# Designing a minibinder for a Thermoprotei substrate-binding protein

A loop tyrosine, with an aromatic ring for packing and a hydroxyl for hydrogen bonding, stands beside helices rich in nonpolar residues on the target, an ABC transporter substrate-binding protein from Thermoprotei.

Target sequence: MAYARGVPIVVVAQAHLHGYAIVGRPGIESIDQLNGGVVACPGKGSPCYLVLMMAIDKYKLNVTIMKMKPSAMLNALMTGQIDAAAMPEHYATLAVRHGNCTVLVRSQDLWPDMPGSFLVVKKDLLEKDPEVIARLIRVTVKATNFIREHPQEAASIVANRLGISFEDALESMKWLDYCNEINITQIEKYIDLMVKYGALEKPINVSDFVDTTILSSALGGQA

Starting 63-residue minibinder: MKVLKFSEFAPILAKELEEDDFEPVVIAEDENGNLVVVPPEGSEEDAKKEAEKILDEFFDDED

Structure prediction before any mutation:
Amino acid sequence: MAYARGVPIVVVAQAHLHGYAIVGRPGIESIDQLNGGVVACPGKGSPCYLVLMMAIDKYKLNVTIMKMKPSAMLNALMTGQIDAAAMPEHYATLAVRHGNCTVLVRSQDLWPDMPGSFLVVKKDLLEKDPEVIARLIRVTVKATNFIREHPQEAASIVANRLGISFEDALESMKWLDYCNEINITQIEKYIDLMVKYGALEKPINVSDFVDTTILSSALGGQA
Amino acid sequence: MKVLKFSEFAPILAKELEEDDFEPVVIAEDENGNLVVVPPEGSEEDAKKEAEKILDEFFDDED
Repeated sequence: MAYARGVPIVVVAQAHLHGYAIVGRPGIESIDQLNGGVVACPGKGSPCYLVLMMAIDKYKLNVTIMKMKPSAMLNALMTGQIDAAAMPEHYATLAVRHGNCTVLVRSQDLWPDMPGSFLVVKKDLLEKDPEVIARLIRVTVKATNFIREHPQEAASIVANRLGISFEDALESMKWLDYCNEINITQIEKYIDLMVKYGALEKPINVSDFVDTTILSSALGGQA
Repeated sequence: MKVLKFSEFAPILAKELEEDDFEPVVIAEDENGNLVVVPPEGSEEDAKKEAEKILDEFFDDED
């Protein structure tokens, strides 16, 4: 999105895959119950929007979409303001564990290797000081390895920083697939879906805003 | 080292950056978890403003 608006940024690593779900309020326990309902979603630039639109297409849903920040979605579910929400982790876990809500569909069900968050840098920093970016990527890989090798320690750190319980953090983190390798084909699919669903007016060339070369060196070509 | 908003990855990255004695950077994160790293040129306050500007452009969804 930001590159398409002329913001000079470059994607330099993947942080994780997935982490998105459509969550139903108490009393809505299957996706077909959403017909005629109101579904909250972050803006069209959100991965949650793609998840919602893919679900609408797959299940032939007729819903009213309400734009809402993820931080407001749990209360809206609990008060019945909305019938469901397309929300990221950790909010989806909080809704299920503390809000008596139900996951209706996950990004895993709709798009097996759906890209989640990316590591993004300013283009001019990459041009002026590529070694700083190389160090950043190596530390990012170390962070990913730490999460995989020490999941309970990682969950404790996340819980502290988010202000949620250890058990909530540990559960939420299971729904992300932490990895750093950039999959160009999946980013191309992402862009195509953004155009299809009206989040982007025209296709953009992935090679113009994605740089895999520094990451490849940091990983030793181990793809 | 400064993280403007938190996700389930950014806290771990901040920990590893501090342990590696990485130069101070600002990590800005939107509500969807996309991470933007801003260089430490100028004050920490200037870096925060730059990160917020990028996030506003990055996820502006006013249609």

All structures and binding outcomes here come from computation rather than experiment. Each variant is made from, and compared with, the working design, meaning the best binder so far. Substitutions are always in the binder.

## Asn32 to Asp and Lys53 to Glu

Problem: Is this variant predicted to weaken or strengthen association with the target?

Solution: It is predicted to do neither, so the starting design stays. The substitutions make a binder loop and the second helix more negative. Neither design can be placed reliably on the target, leaving no contacts to compare.

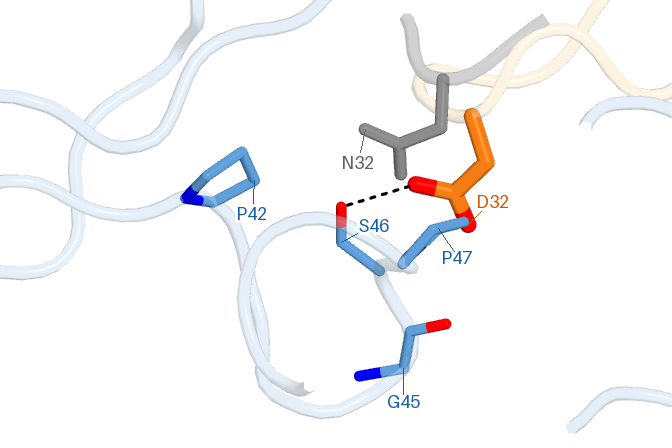
Asn32 to Asp, with the old side chain in gray, the new in orange, and target Pro42, Gly45, Ser46 and Pro47 in blue. Dashes in these pictures mark polar contacts in a single prediction; the text counts only contacts that most of the models share.

## Pro39 to Lys and Lys53 to Glu

Problem: Predict the direction in which this pair shifts affinity.

Solution: Upward; predicted affinity rises, and both substitutions are kept. The binder now takes a defined position, where its loop residue Lys39 rests against target Leu125 and forms a salt bridge with target Asp129. Binder Glu53 makes no lasting contact and brought no gain alongside Asp32, so the lysine is the likelier cause.

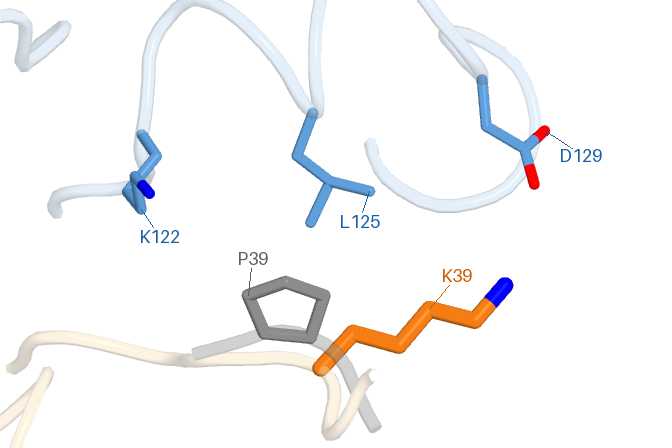
Pro39 to Lys, with target Lys122, Leu125 and Asp129.

## Glu8 to Lys and Phe59 to Ile

Problem: Say whether these substitutions leave predicted binding better or worse.

Solution: Better in the prediction, and both carry forward. Binder loop residue Glu8 had several contacts, including hydrogen bonds to target His90 and Ser172, but lay near the negative target Glu89. Lys8 hydrogen-bonds to that glutamate's backbone and, through its own backbone, to target Tyr178. Relief of charge repulsion plausibly helps, though it is not tested alone. In the second helix, Ile59 gives up the phenylalanine's contact with target Ser46.

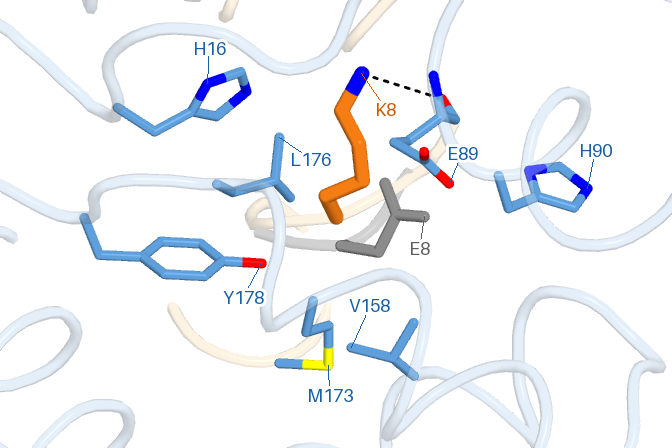
Glu8 to Lys, with target Glu89, His90, Leu176 and Tyr178.

## Ile12 to Trp and Glu23 to Ile

Problem: This variant and the working design are predicted to bind about equally. True or false?

Solution: False; predicted binding is far worse, and the variant is dropped. Ile12, in the binder's first helix, nestled among target Ala143, Phe146, Ile147, Ala154, Ile157 and Val158, while loop residue Glu23 formed a salt bridge with target Arg135. The variant has no dependable placement. Tryptophan may overfill the pocket, and isoleucine cannot pair with a charge.

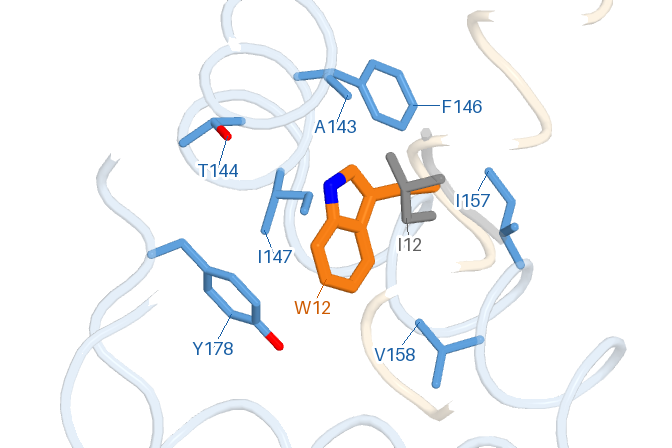
Ile12 to Trp, with target Ala143, Phe146, Ile147 and Ile157.

## Glu29 to Asp and Asn32 to Val

Problem: Is it true that this pair would leave predicted binding unaffected?

Solution: Yes, predicted binding is essentially unaffected, and the working design stands. Shortening binder strand residue Glu29 removes a faint contact with target Ser117. Val32 keeps the asparagine's packing against target Pro47 and adds target Pro42, Ser46 and Pro88, plus a backbone hydrogen bond to target Tyr20. The contacts do not explain why these additions bring no gain.

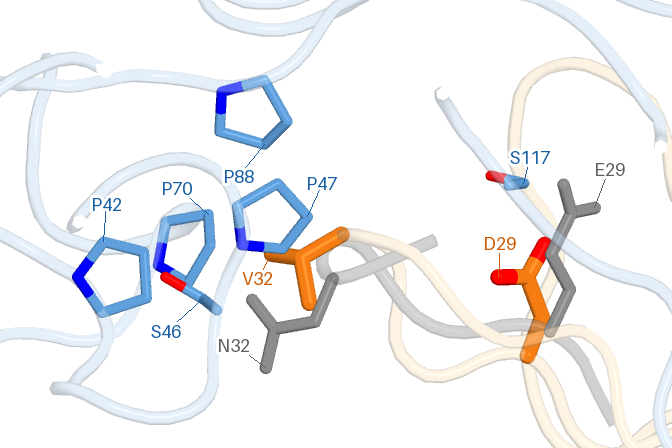
Asn32 to Val and Glu29 to Asp, with target Pro42, Pro47, Pro88 and Ser117.

## Glu29 to Asp and Leu35 to Ile

Problem: Should this variant weaken or strengthen the modelled association?

Solution: It weakens the modelled association and is set aside. Like leucine, Ile35 in the binder's third strand pairs its backbone with target Phe118 and Val120 and lies against target Leu119. Elsewhere, binder Lys8 loses its hydrogen bond to target Glu89, and binder Glu23 its salt bridge. Asp29 was tolerated alongside Val32, so suspicion falls on isoleucine, whose branching near the backbone may shift the fit.

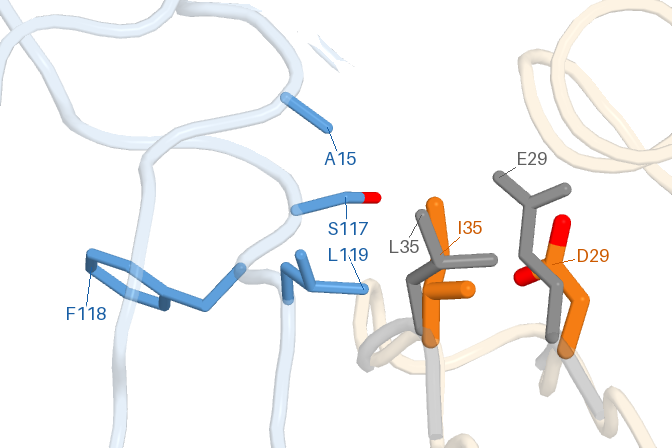
Leu35 to Ile and Glu29 to Asp, with target Ala15, Ser117, Phe118 and Leu119.

## Phe22 to Met and Glu23 to Asp

Problem: Predict which way these substitutions move affinity.

Solution: Sharply downward in the prediction, so neither is kept. In this binder loop, Phe22 lay against target Val132, Arg135 and Leu136, and Glu23 paired with the same arginine. The variant finds no convincing position. A flexible methionine may replace the flat ring poorly, and aspartate has less reach, but their effects cannot be separated.

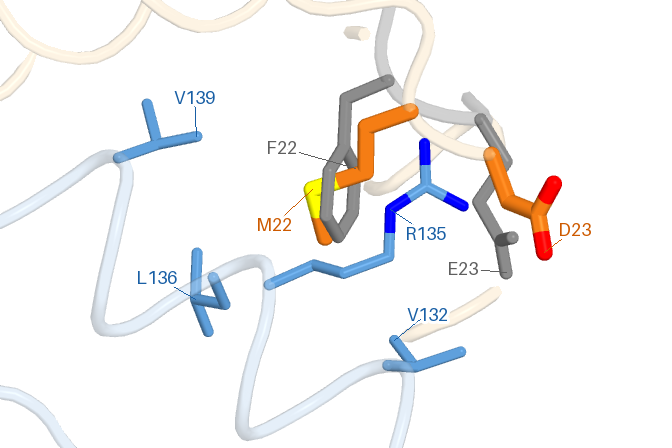
Phe22 to Met and Glu23 to Asp, with target Val132, Arg135 and Leu136.

## Phe22 to His and Phe58 to Tyr

Problem: Is this variant expected to bind better or worse than the working design?

Solution: It is expected to bind worse and is discarded. Binder His22 retains target Arg135 but loses target Val132 and Leu136. In the binder's second helix, Tyr58 meets target Ala2 where phenylalanine met target Val120. Both substitutions add polarity where the partners were largely nonpolar, which may account for the decline.

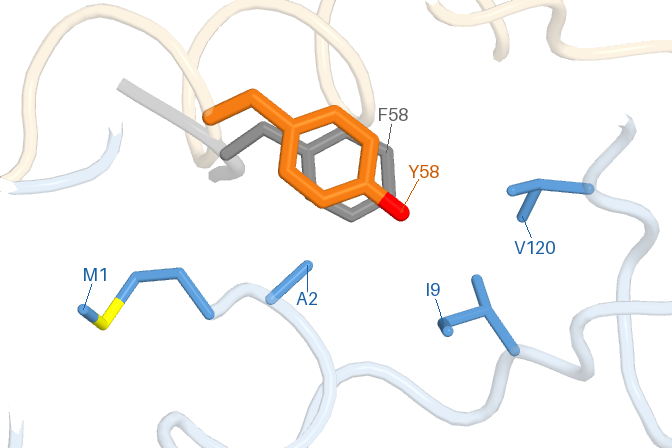
Phe58 to Tyr, with target Met1, Ala2, Ile9 and Val120.

## Ile54 to Arg and Asp63 to Asn

Problem: Would predicted binding be unaffected by these substitutions?

Solution: No, predicted binding drops steeply, and the working design stays. Ile54, in the binder's second helix, packed against target Ile9; Arg54 instead brings a positive charge near target Lys122. Binder residue 63 has no stable contact in either form, so lost packing and repulsion at position 54 are the likelier explanation.

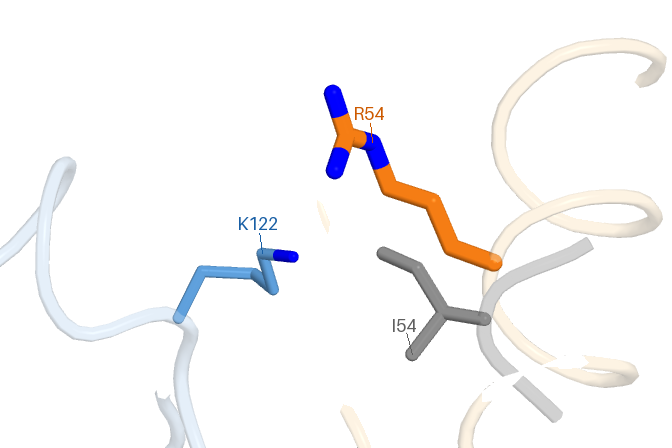
Ile54 to Arg near target Lys122, with the old binder overlaid on the new pose.

## Phe9 to Ile and Ile54 to Gln

Problem: Modelled binding is about equal for this variant and the working design. True or false?

Solution: False; modelled binding is worse, and neither substitution is kept. Binder loop residue Phe9 reached target Ala15, Thr140, Ala143, Ile147 and Tyr178, of which the smaller isoleucine keeps only Ala143 and Ile147. Polar Gln54 leaves target Ile9 and merely grazes target Lys122. Either loss of packing could be responsible.

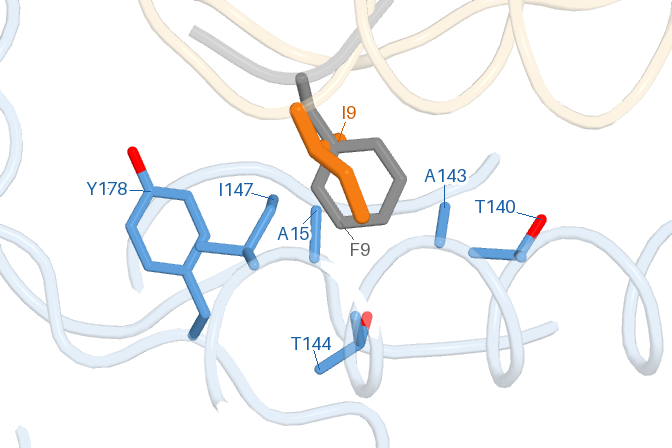
Phe9 to Ile, with target Ala15, Thr140, Ala143, Ile147 and Tyr178.

## Glu31 to Asp and Ile59 to Phe

Problem: Does this pair weaken or strengthen the computed association?

Solution: It strengthens the computed association and joins the working design. Binder loop residue 31 trades target Pro88 and Tyr91 for target Pro70, and the restored Phe59 brushes target Gly45 and Ser46. Binder Phe9 gains target Thr144, but salt bridges to target Arg135 and Lys142 disappear. These mixed changes offer no clear explanation.

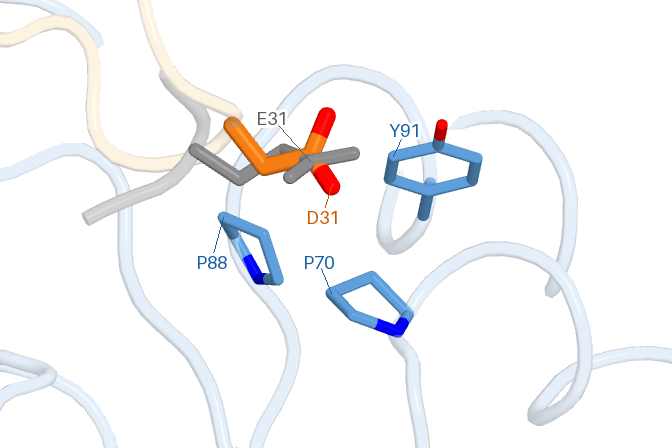
Glu31 to Asp, with target Pro70, Pro88 and Tyr91.

## Leu17 to Trp and Val37 to Trp

Problem: Predict how these two tryptophans shift affinity.

Solution: Far downward in the prediction, and both are dropped. Leu17, in the binder's first helix, touched target Val139. Val37, in its third strand, paired backbones with target Val120 and leaned on target Leu136. The variant no longer docks reliably, perhaps because one or both bulky rings cannot fit where smaller aliphatic groups did.

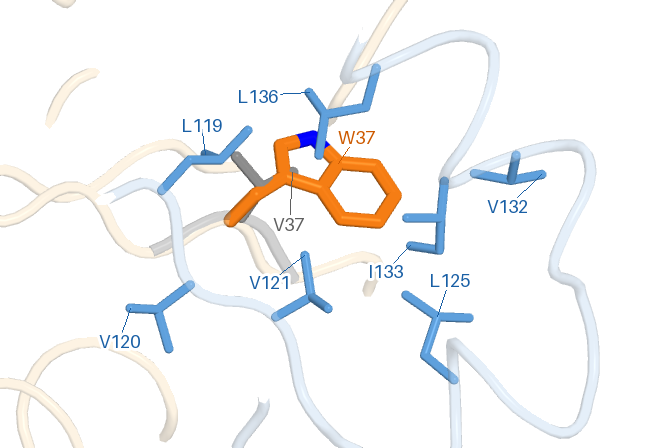
Val37 to Trp, with target Val120, Val121, Leu125 and Leu136.

## Leu17 to Ile and Phe22 to Ser

Problem: Say whether this variant is predicted to bind better or worse.

Solution: Predicted binding is far worse, so the working design stands. Binder Ile17 preserves the contact with target Val139, whereas Ser22 loses target Val132 and Leu136 and only skims target Arg135. Together with the methionine and histidine variants, this suggests that position 22 benefits from a large, nonpolar ring.

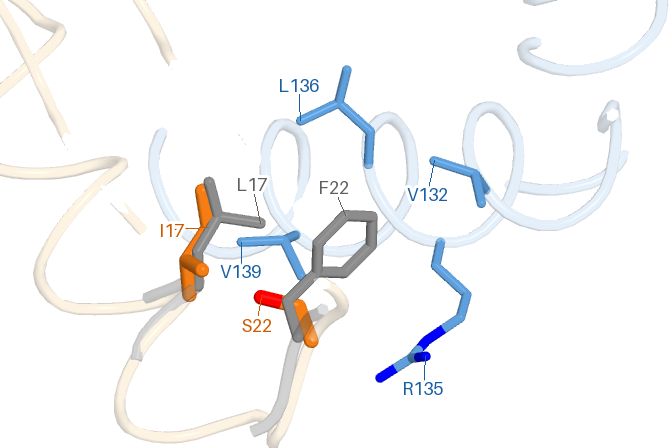
Phe22 to Ser and Leu17 to Ile, with target Val132, Arg135, Leu136 and Val139.

## Phe6 to Asp and Lys39 to His

Problem: This pair leaves predicted affinity about the same. True or false?

Solution: False; predicted affinity is much lower, and the pair is discarded. Binder His39 still touches target Leu125 but lacks the salt bridge to target Asp129, as fits a shorter, mostly neutral side chain. Binder loop residue 6 loses its ring and moves from target Arg161 to the nonpolar target Leu162, a poor partner for aspartate. Both may contribute.

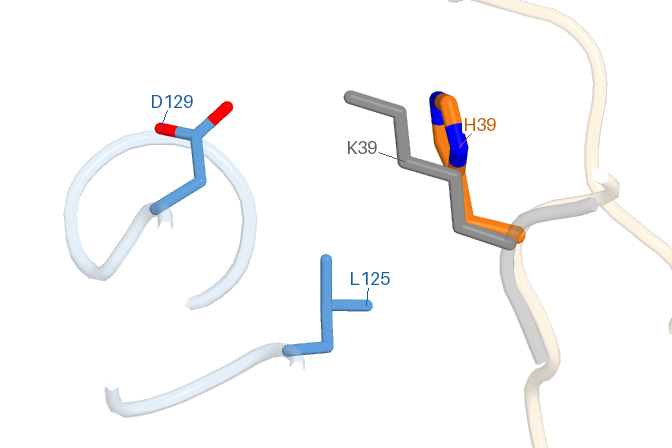
Lys39 to His, with target Leu125 and Asp129.

## Asp31 to Ser and Asp60 to Asn

Problem: Is it true that these substitutions would leave modelled binding unaffected?

Solution: No, modelled binding rises, and both carry forward. Binder Ser31 lightly touches target Pro70, Pro88 and Glu89, where aspartate packed against Pro70. Loop residue Asn60 loses a faint contact with target Lys67. Removing negative charge near target Glu89 may help, as may new packing by binder Val3, Phe6 and Ser7 against target Arg161, Tyr91 and Leu162, respectively. Binder Lys39 loses its salt bridge, so that pairing appears dispensable.

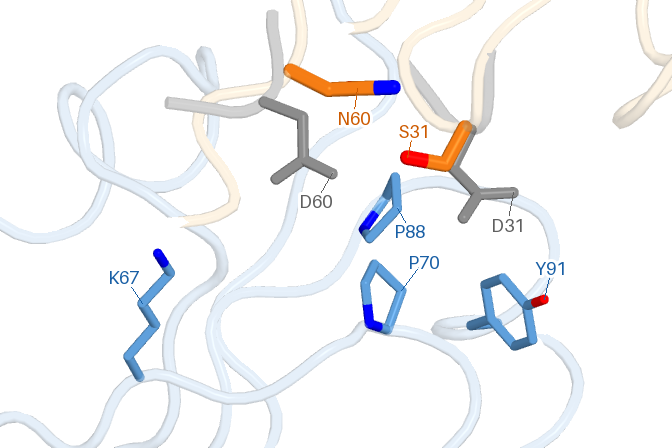
Asp31 to Ser and Asp60 to Asn, with target Lys67, Pro70, Pro88 and Tyr91.

## Phe9 to Leu and Glu23 to Ala

Problem: Is this variant expected to weaken or strengthen the association?

Solution: It is expected to weaken it and is not kept. Binder Leu9 holds target Ala15 and Ala143 but loses target Thr140, Thr144, Ile147 and Tyr178, and binder Lys8 loses its hydrogen bond to that tyrosine. Ala23 gives up only a glancing contact with target Val132. As with isoleucine, an underfilled pocket at position 9 is a plausible cause.

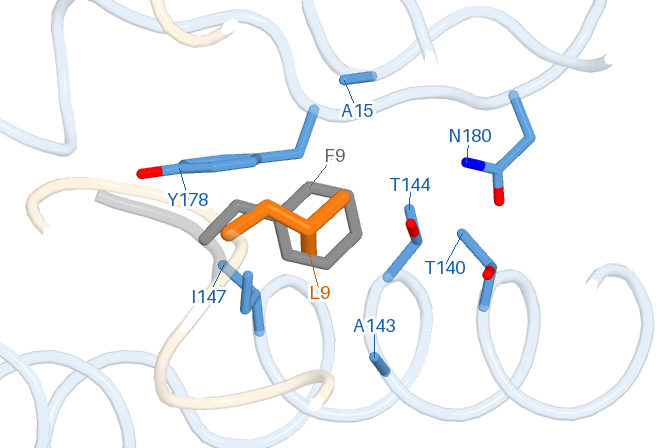
Phe9 to Leu, with target Ala15, Ala143, Ile147 and Tyr178.

## Lys15 to Thr and Glu16 to Asp

Problem: Predict the direction of the affinity change.

Solution: Predicted affinity falls a long way, and neither substitution is kept. In the binder's first helix, Lys15 lay against target Phe146, and Glu16 against target Lys142 and Ala143. The variant's position on the target is uncertain. Both replacements are shorter and less suited to a helix, so they may cost packing, helical stability or both.

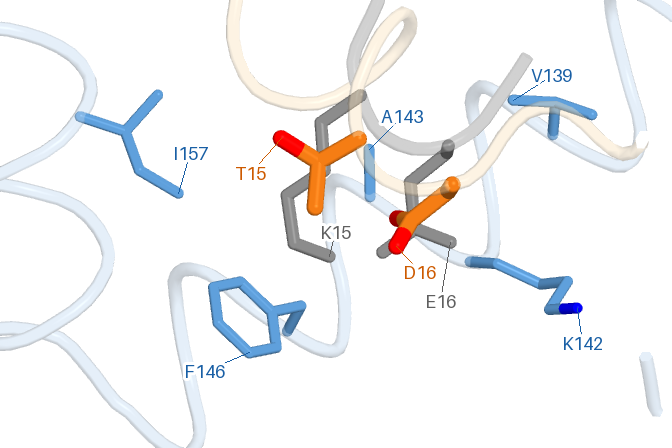
Glu16 to Asp and Lys15 to Thr, with target Lys142, Ala143 and Phe146.

## What this target wants from a binder

The best design overall: MKVLKFSKFAPILAKELEEDDFEPVVIAEDSNGNLVVVKPEGSEEDAKKEAEEILDEFFNDED

It differs from the start by Glu8 to Lys, Glu31 to Ser, Pro39 to Lys, Lys53 to Glu and Asp60 to Asn. It is predicted to bind far better, with a confidently modelled interface.

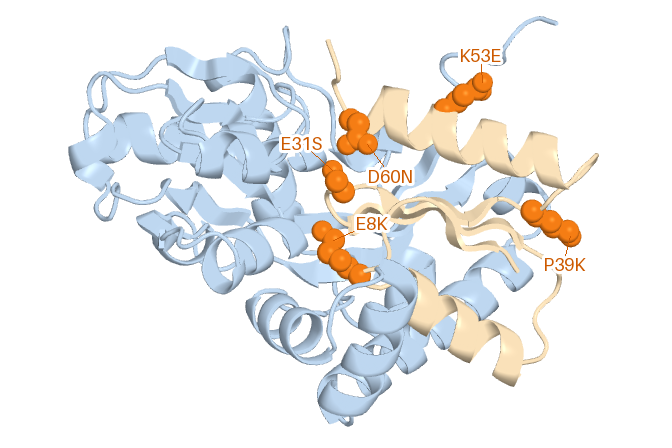
The final complex, with the target pale blue, the binder pale orange and side chains that differ from the start as orange spheres.

Because substitutions came in pairs, single-position preferences are inferences. The predictions favor nonpolar binder side chains fitted to the target's helices: phenylalanine at 9 beside target Ile147 and the loop residue Tyr178, isoleucine at 12, leucine at 17, and phenylalanine at 22 against target Val132, Arg135 and Leu136. Binder Leu35 and Val37 pair with the target strand spanning Phe118 to Val120, while binder Ile54, Phe58 and Phe59 cover target Ile9.

Around this core, the predictions favor lysine at binder positions 8 and 39, near acidic target residues, neutral polar residues at 31 and 60, and long, helix-friendly side chains at 15 and 16. They disfavor tryptophan at the aliphatic positions, isoleucine at 35, smaller replacements for Phe9 or Phe22, polar groups in place of nonpolar contacts, and like charges beside target Glu89 or Lys122.